Interviewer: The target is the Smr domain of endonuclease MutS2 from Caldicellulosiruptor saccharolyticus: IDVRGKTSDDAILDVDKYLDDAYTSGLRQVTIIHGKGTGVLRQAIRNFLKRHPLVKSFRDGTYGEGEQGVTIVELR

The starting binder is an antibody Fv: VH: QVQLVQSGAEVKKPGASVKVSCKASGYTLTDLAVHWVRQAPGQGLEWMGYIYLDVGWKKYNEKFKGKATMTSDTSASTAYMELSSLRSDDTAVYYCARPKNPRDLGLAYWGQGTTVTVSS VL: DIVMTQSPSTLSASVGDRVTITCKASQSIRNRLAWYQQKPGKAPKLLISDASTLQSGVPSRFSGSGSGTEFTLTISSLQPDDFATYFCQQVRITSSTFGQGTKLEIK

Co-folded model of the target and the binder:
Amino acid sequence: IDVRGKTSDDAILDVDKYLDDAYTSGLRQVTIIHGKGTGVLRQAIRNFLKRHPLVKSFRDGTYGEGEQGVTIVELR
Amino acid sequence: QVQLVQSGAEVKKPGASVKVSCKASGYTLTDLAVHWVRQAPGQGLEWMGYIYLDVGWKKYNEKFKGKATMTSDTSASTAYMELSSLRSDDTAVYYCARPKNPRDLGLAYWGQGTTVTVSS
Amino acid sequence: DIVMTQSPSTLSASVGDRVTITCKASQSIRNRLAWYQQKPGKAPKLLISDASTLQSGVPSRFSGSGSGTEFTLTISSLQPDDFATYFCQQVRITSSTFGQGTKLEIK
Repeated sequence: IDVRGKTSDDAILDVDKYLDDAYTSGLRQVTIIHGKGTGVLRQAIRNFLKRHPLVKSFRDGTYGEGEQGVTIVELR
Repeated sequence: QVQLVQSGAEVKKPGASVKVSCKASGYTLTDLAVHWVRQAPGQGLEWMGYIYLDVGWKKYNEKFKGKATMTSDTSASTAYMELSSLRSDDTAVYYCARPKNPRDLGLAYWGQGTTVTVSS
Repeated sequence: DIVMTQSPSTLSASVGDRVTITCKASQSIRNRLAWYQQKPGKAPKLLISDASTLQSGVPSRFSGSGSGTEFTLTISSLQPDDFATYFCQQVRITSSTFGQGTKLEIK
């Protein structure tokens, strides 16, 4: 999912819905594209992920995945 | 041990508003969602929505948008639900509830319920 | 919205009976289902989460099973304390709905 250019509140709503739909579809891993920017959007998303009931873990992207411009999420 | 303590019973006339409170005591676990559930007399349970106490992230059941307004006071560990433009069919017991842990999906802790009666 | 349909609406049974209550979801919810017990004048009590995970303090005669769209709550040997109303709940994060309830009565 790509949430670049969104406010933190709008991005969190979109990510929440996306994670719910992805989990219901049986996906085990998803990518959130938020960009690097000032880091405000990235941090808001990661704070939300820390307590999300469907999230097992998350990490930065590696080289080729988008590095700090993306967050890779493992679902339960 | 976690307790959810709700405000007392309310009797209101049609057209009035009511604000129900739900205070978490024992622990200040404010990073979980507090859910609101109502039960009309002799009826089943209806999920109304949730609010995160610390950041105010919230989701409403569409049925209750415009009727219910959920707010929170993080420093008081308290969730609020205000019901506006009350009608007689808003008469119900209103519960707050929350999961035990952030990753739990079931509602393990429940308030005692607040009876709101709307009559002329 | 996901509609949760419980059956039966009312169930009469005797102490010692094995009882089964079913809950059907209008679309797949995987394992995101909870079961509650409610006695008159009291708040619901969580029995089972994640379709089959028994909550602490709940007697082992209670069990849950199912995934996708069909779920069951089973009481293996009914006790006097078990006469109550039972609700299922689908617990998707974007919305939640309860089944209409099953009243378990003494025969």

How does it sit?

Designer: The structures are generated by a model, and the binding effects are predicted from them, so nothing is measured. Numbering is sequential along each chain; residues without a VH or VL label are the target's.

CDR-H2 lies against helical residues I12, F48 and R51, while CDR-H3 reaches loop residues P53 and R76. VL covers the helix around D20, Y23 and T24, the loop from H52 to L54, and R76.

Interviewer: With that as the reference, what do VL R30S and VL R32F do?

Designer: Predicted affinity is about the same, so the reference stays. Both positions keep touching Y23 but release T24. The phenylalanine gives up a salt bridge to D20 and lies against L54 and R76, so new packing may offset the lost polar bonds.

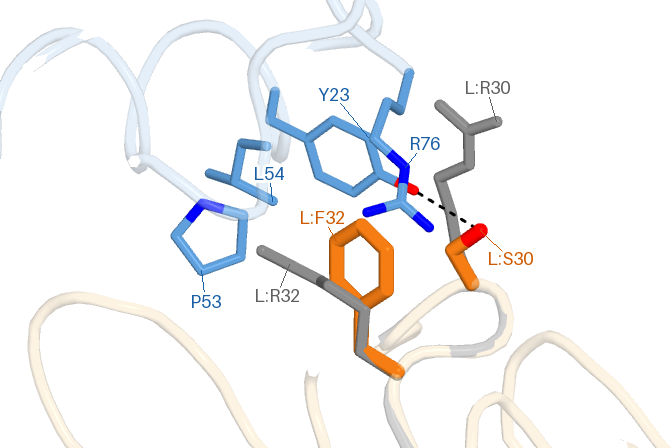
VL R30S and VL R32F near Y23, P53, L54 and R76, with the old binder overlaid on the new pose, old side chains gray, new ones orange and target residues blue. Here and below, any dashes link polar atoms that lie close in one sampled model; some don't hold up in repeat predictions, and the text doesn't count them.

Interviewer: What about VH V55Y with VL D50W?

Designer: Predicted affinity is higher, and this variant becomes the reference. Tyrosine rests against R51, which valine only grazes. Tryptophan exchanges a salt bridge to R76 for packing against Y23, L54 and R76. Meanwhile, VH W57 leaves R51 and gains D9 and L13. Broader packing may help, but neither mutation can be credited alone.

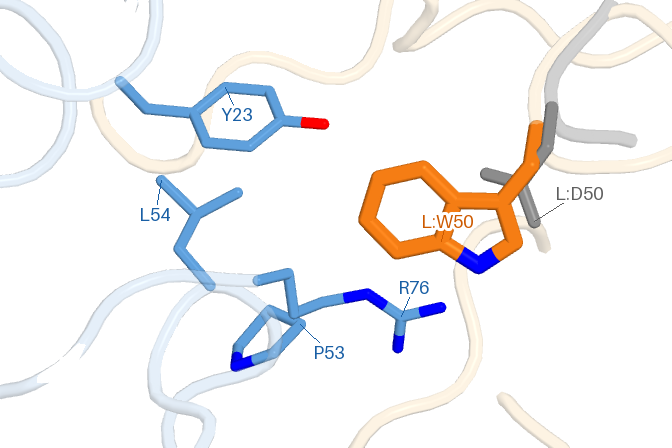
VL D50W beside Y23, P53, L54 and R76.

Interviewer: And VL R32L with VL R92L?

Designer: By the model, this variant is more likely to bind, so both carry forward. The arginines' salt bridges to D20 go, along with bonds to D21 and T24. VL L32 sits against Y23 and L54, and VL L92 still touches D20. Compact nonpolar groups may suit this surface because burying charges costs favorable interactions with water.

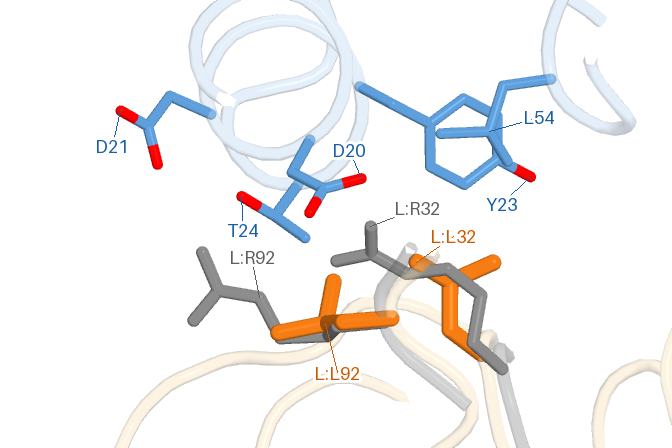
VL R32L and VL R92L with D20, D21, Y23, T24 and L54.

Interviewer: How do VH Y52L and VL I93M fare?

Designer: They leave predicted affinity essentially unchanged, and the reference holds. Leucine keeps the tyrosine's contact with R51. Methionine preserves the backbone hydrogen bond to D20 and contact with H52 and P53, but loses L54. Both largely fill their predecessors' roles.

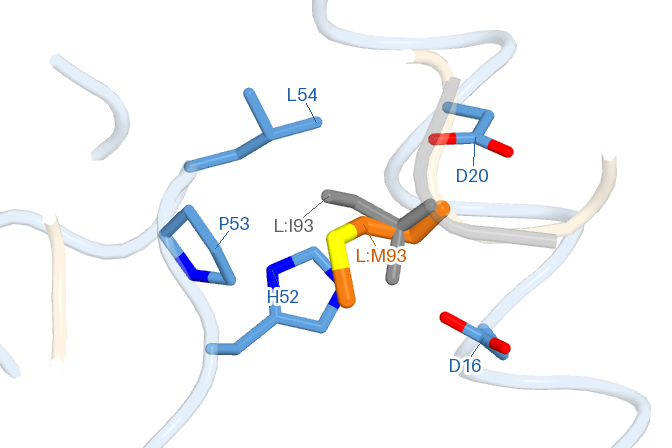
VL I93M among D16, D20, H52, P53 and L54.

Interviewer: What if VH Y52L and VL I93M come with VL T94S?

Designer: Then predicted affinity is higher, and all three enter the reference. Serine keeps threonine's hydrogen bonds to D20 and contact with D16, and adds K17. Since the pair alone is neutral, serine appears to make the difference in this setting. Shedding a methyl group may let the hydroxyl settle more comfortably.

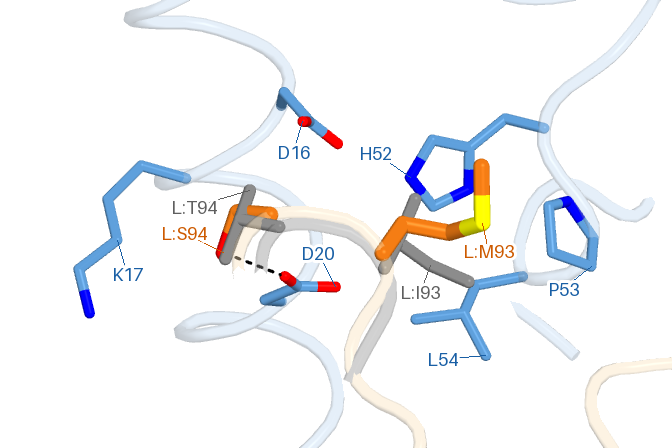
VL I93M and VL T94S with D16, K17, D20, H52, P53 and L54.

Interviewer: What does VH Y55I do?

Designer: It gives slightly higher predicted affinity and is kept. Isoleucine retains R51 but loses the tyrosine's contacts with N47, F48 and the A44 backbone. Neighboring VH D54 now lies against R51, perhaps having more room, though the contacts don't clearly explain the gain.

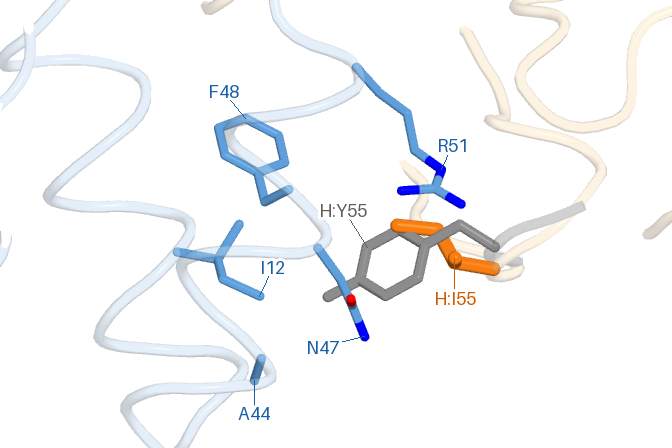
VH Y55I near I12, A44, N47, F48 and R51.

Interviewer: And VH P102V?

Designer: The model finds it about as likely to bind, so proline stays. Proline just brushes P53, whereas valine meets R51. Elsewhere, VL W50 loses R76, so gains and losses may cancel.

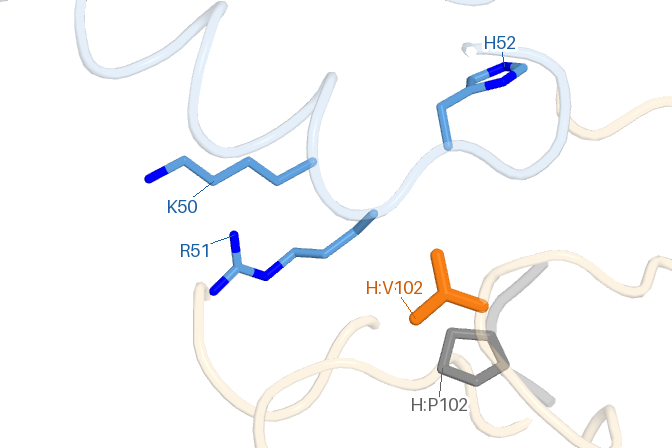
VH P102V beside K50, R51 and H52.

Interviewer: What happens with VH D31E and VL L32F?

Designer: Predicted affinity is far lower, and neither is kept. In the reference, VH D31 hardly reaches R51, while VL L32 nestles against Y23 and L54. The model cannot place this variant reliably, so there are no new contacts to interpret.

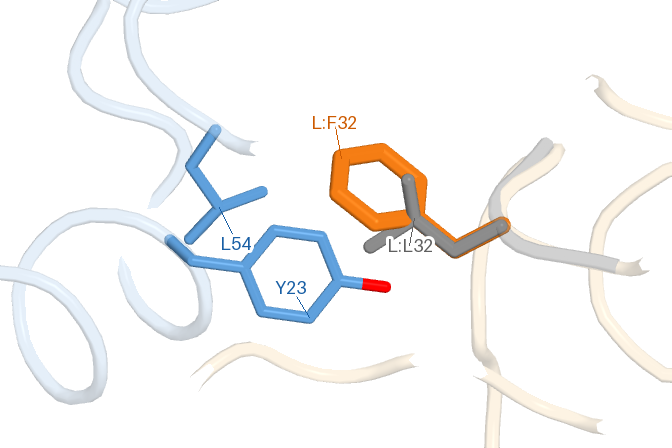
VL L32F with Y23 and L54, the old binder overlaid on the new pose.

Interviewer: How about VL W50R with VL M93R?

Designer: That variant is less likely to bind, by the model, and the reference stands. VL R50 loses tryptophan's packing against L54 and R76 and finds no stable partner, possibly because R76 repels it. VL R93 keeps methionine's contacts and adds a hydrogen bond to the R51 backbone. That casts suspicion on VL R50, without isolating it.

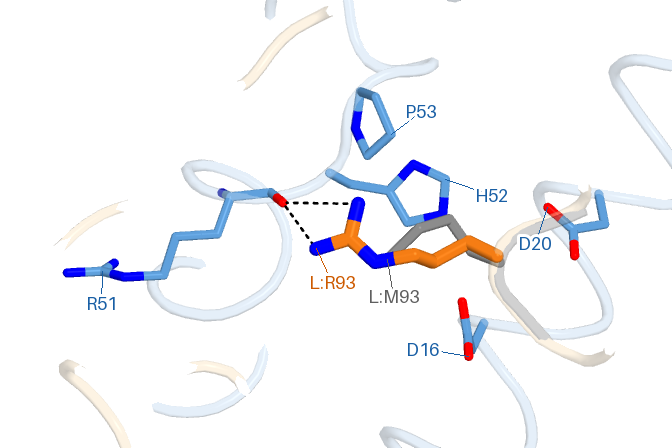
VL M93R among D16, D20, R51, H52 and P53.

Interviewer: And VL W50D?

Designer: Predicted affinity is slightly higher, so the starting aspartate returns to the reference. A salt bridge to R76 replaces packing against L54 and R76, suggesting that opposite charge serves a little better than bulk. It also hints that VH V55Y drives the earlier paired gain, although the surroundings differ.

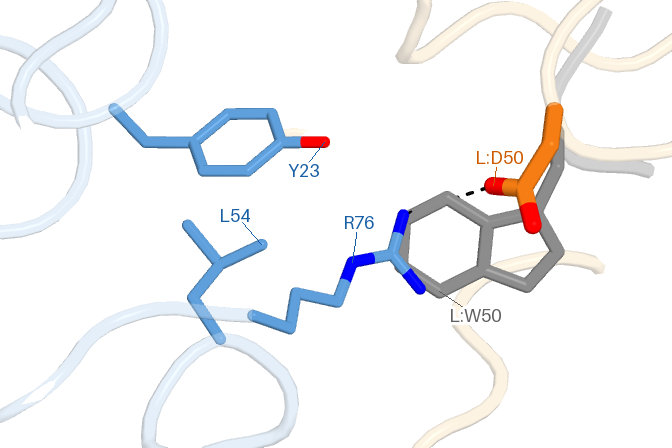
VL W50D beside Y23, L54 and R76.

Interviewer: What about VH W57Y, VH P102V and VH R103K together?

Designer: There is little change in predicted affinity, and none is adopted. Tyrosine keeps I12, L13 and F48, trading D9 for a hydrogen bond to D16. Valine again reaches R51, and lysine bonds to the backbone of H52 and V55 instead of K56. These look like comparable exchanges.

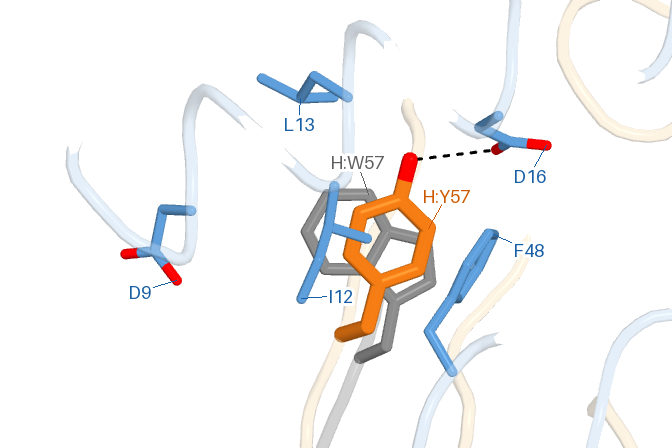
VH W57Y with D9, I12, L13, D16 and F48.

Interviewer: What does VH D31E do alone?

Designer: Predicted affinity stays level, and the reference is unchanged. Neither acid holds a lasting contact with the target. This points to VL L32F as the likelier cause of their large joint loss.

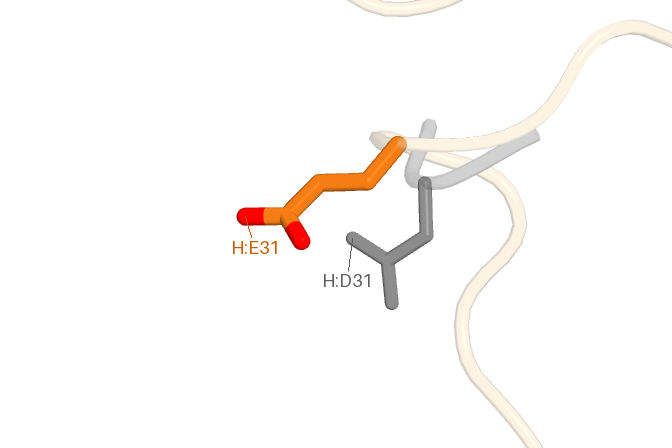
VH D31E, with no target residue close enough to draw.

Interviewer: And VH L32Y with VL L32F?

Designer: By the model, it is far less likely to bind, so both leucines stay. The tyrosine only skims R51, from a position previously without steady contact. Phenylalanine keeps Y23 and L54 and adds R76, but the pose shifts: VH I55 loses R51, and VL R30 loses T24 and its bond to the Y23 backbone.

The ring may fit less well than leucine, though it is never tested alone. Its earlier neutral result comes against arginine, alongside VL R30S, so context may matter.

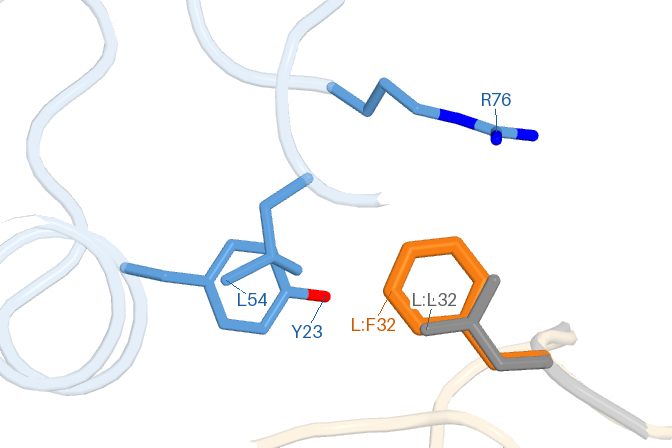
VL L32F with Y23, L54 and R76, the old binder overlaid on the new pose.

Interviewer: How does VH R103W compare?

Designer: Its predicted affinity is lower, so arginine remains. Arginine lies along K56 and hydrogen-bonds to its backbone; tryptophan loses both interactions, bonding to R76 through its own backbone. Since the lysine variant is tolerated, a long, flexible donor may be what reaches this stretch of target backbone.

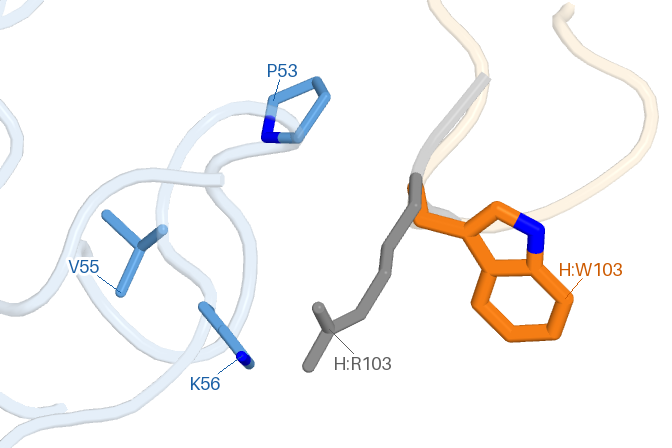
VH R103W near P53, V55 and K56.

Interviewer: Which design is best overall?

Designer: The one carrying VH Y52L, VH V55I, VL R32L, VL R92L, VL I93M and VL T94S, with far higher predicted affinity than the start: VH: QVQLVQSGAEVKKPGASVKVSCKASGYTLTDLAVHWVRQAPGQGLEWMGYILLDIGWKKYNEKFKGKATMTSDTSASTAYMELSSLRSDDTAVYYCARPKNPRDLGLAYWGQGTTVTVSS VL: DIVMTQSPSTLSASVGDRVTITCKASQSIRNLLAWYQQKPGKAPKLLISDASTLQSGVPSRFSGSGSGTEFTLTISSLQPDDFATYFCQQVLMSSSTFGQGTKLEIK

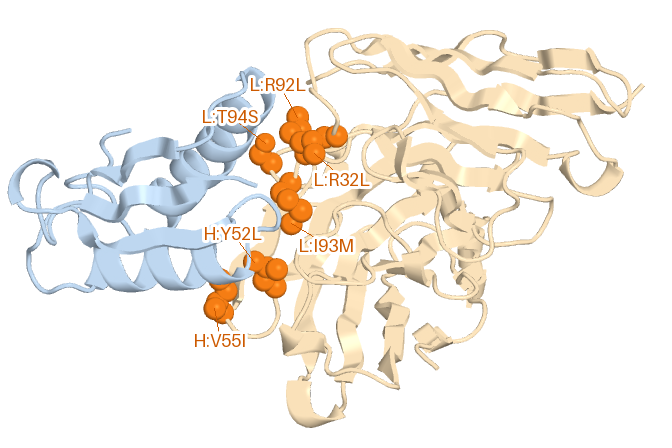
The final complex, target pale blue and binder pale orange, with side chains that differ from the start as orange spheres.

Interviewer: So what does this target want from a binder?

Designer: In VH, the predictions favor an aromatic at 57 against I12, L13 and F48, an acid at 54 paired with R51 and flanked by nonpolar residues at 52 and 55, a flexible hydrogen-bond donor at 103, and leucine at 105 over P53 and L54.

In VL, they favor leucines at 32 and 92 across Y23, L54 and D20, a small hydroxyl at 94 for D20, and, narrowly, an acid at 50 facing R76. VL R30 and VL N31 hold Y23, while VL M93 covers H52 and P53.

They argue against tryptophan at VH 103 and, from combined mutations only, against arginine at VL 50 or phenylalanine in place of VL L32.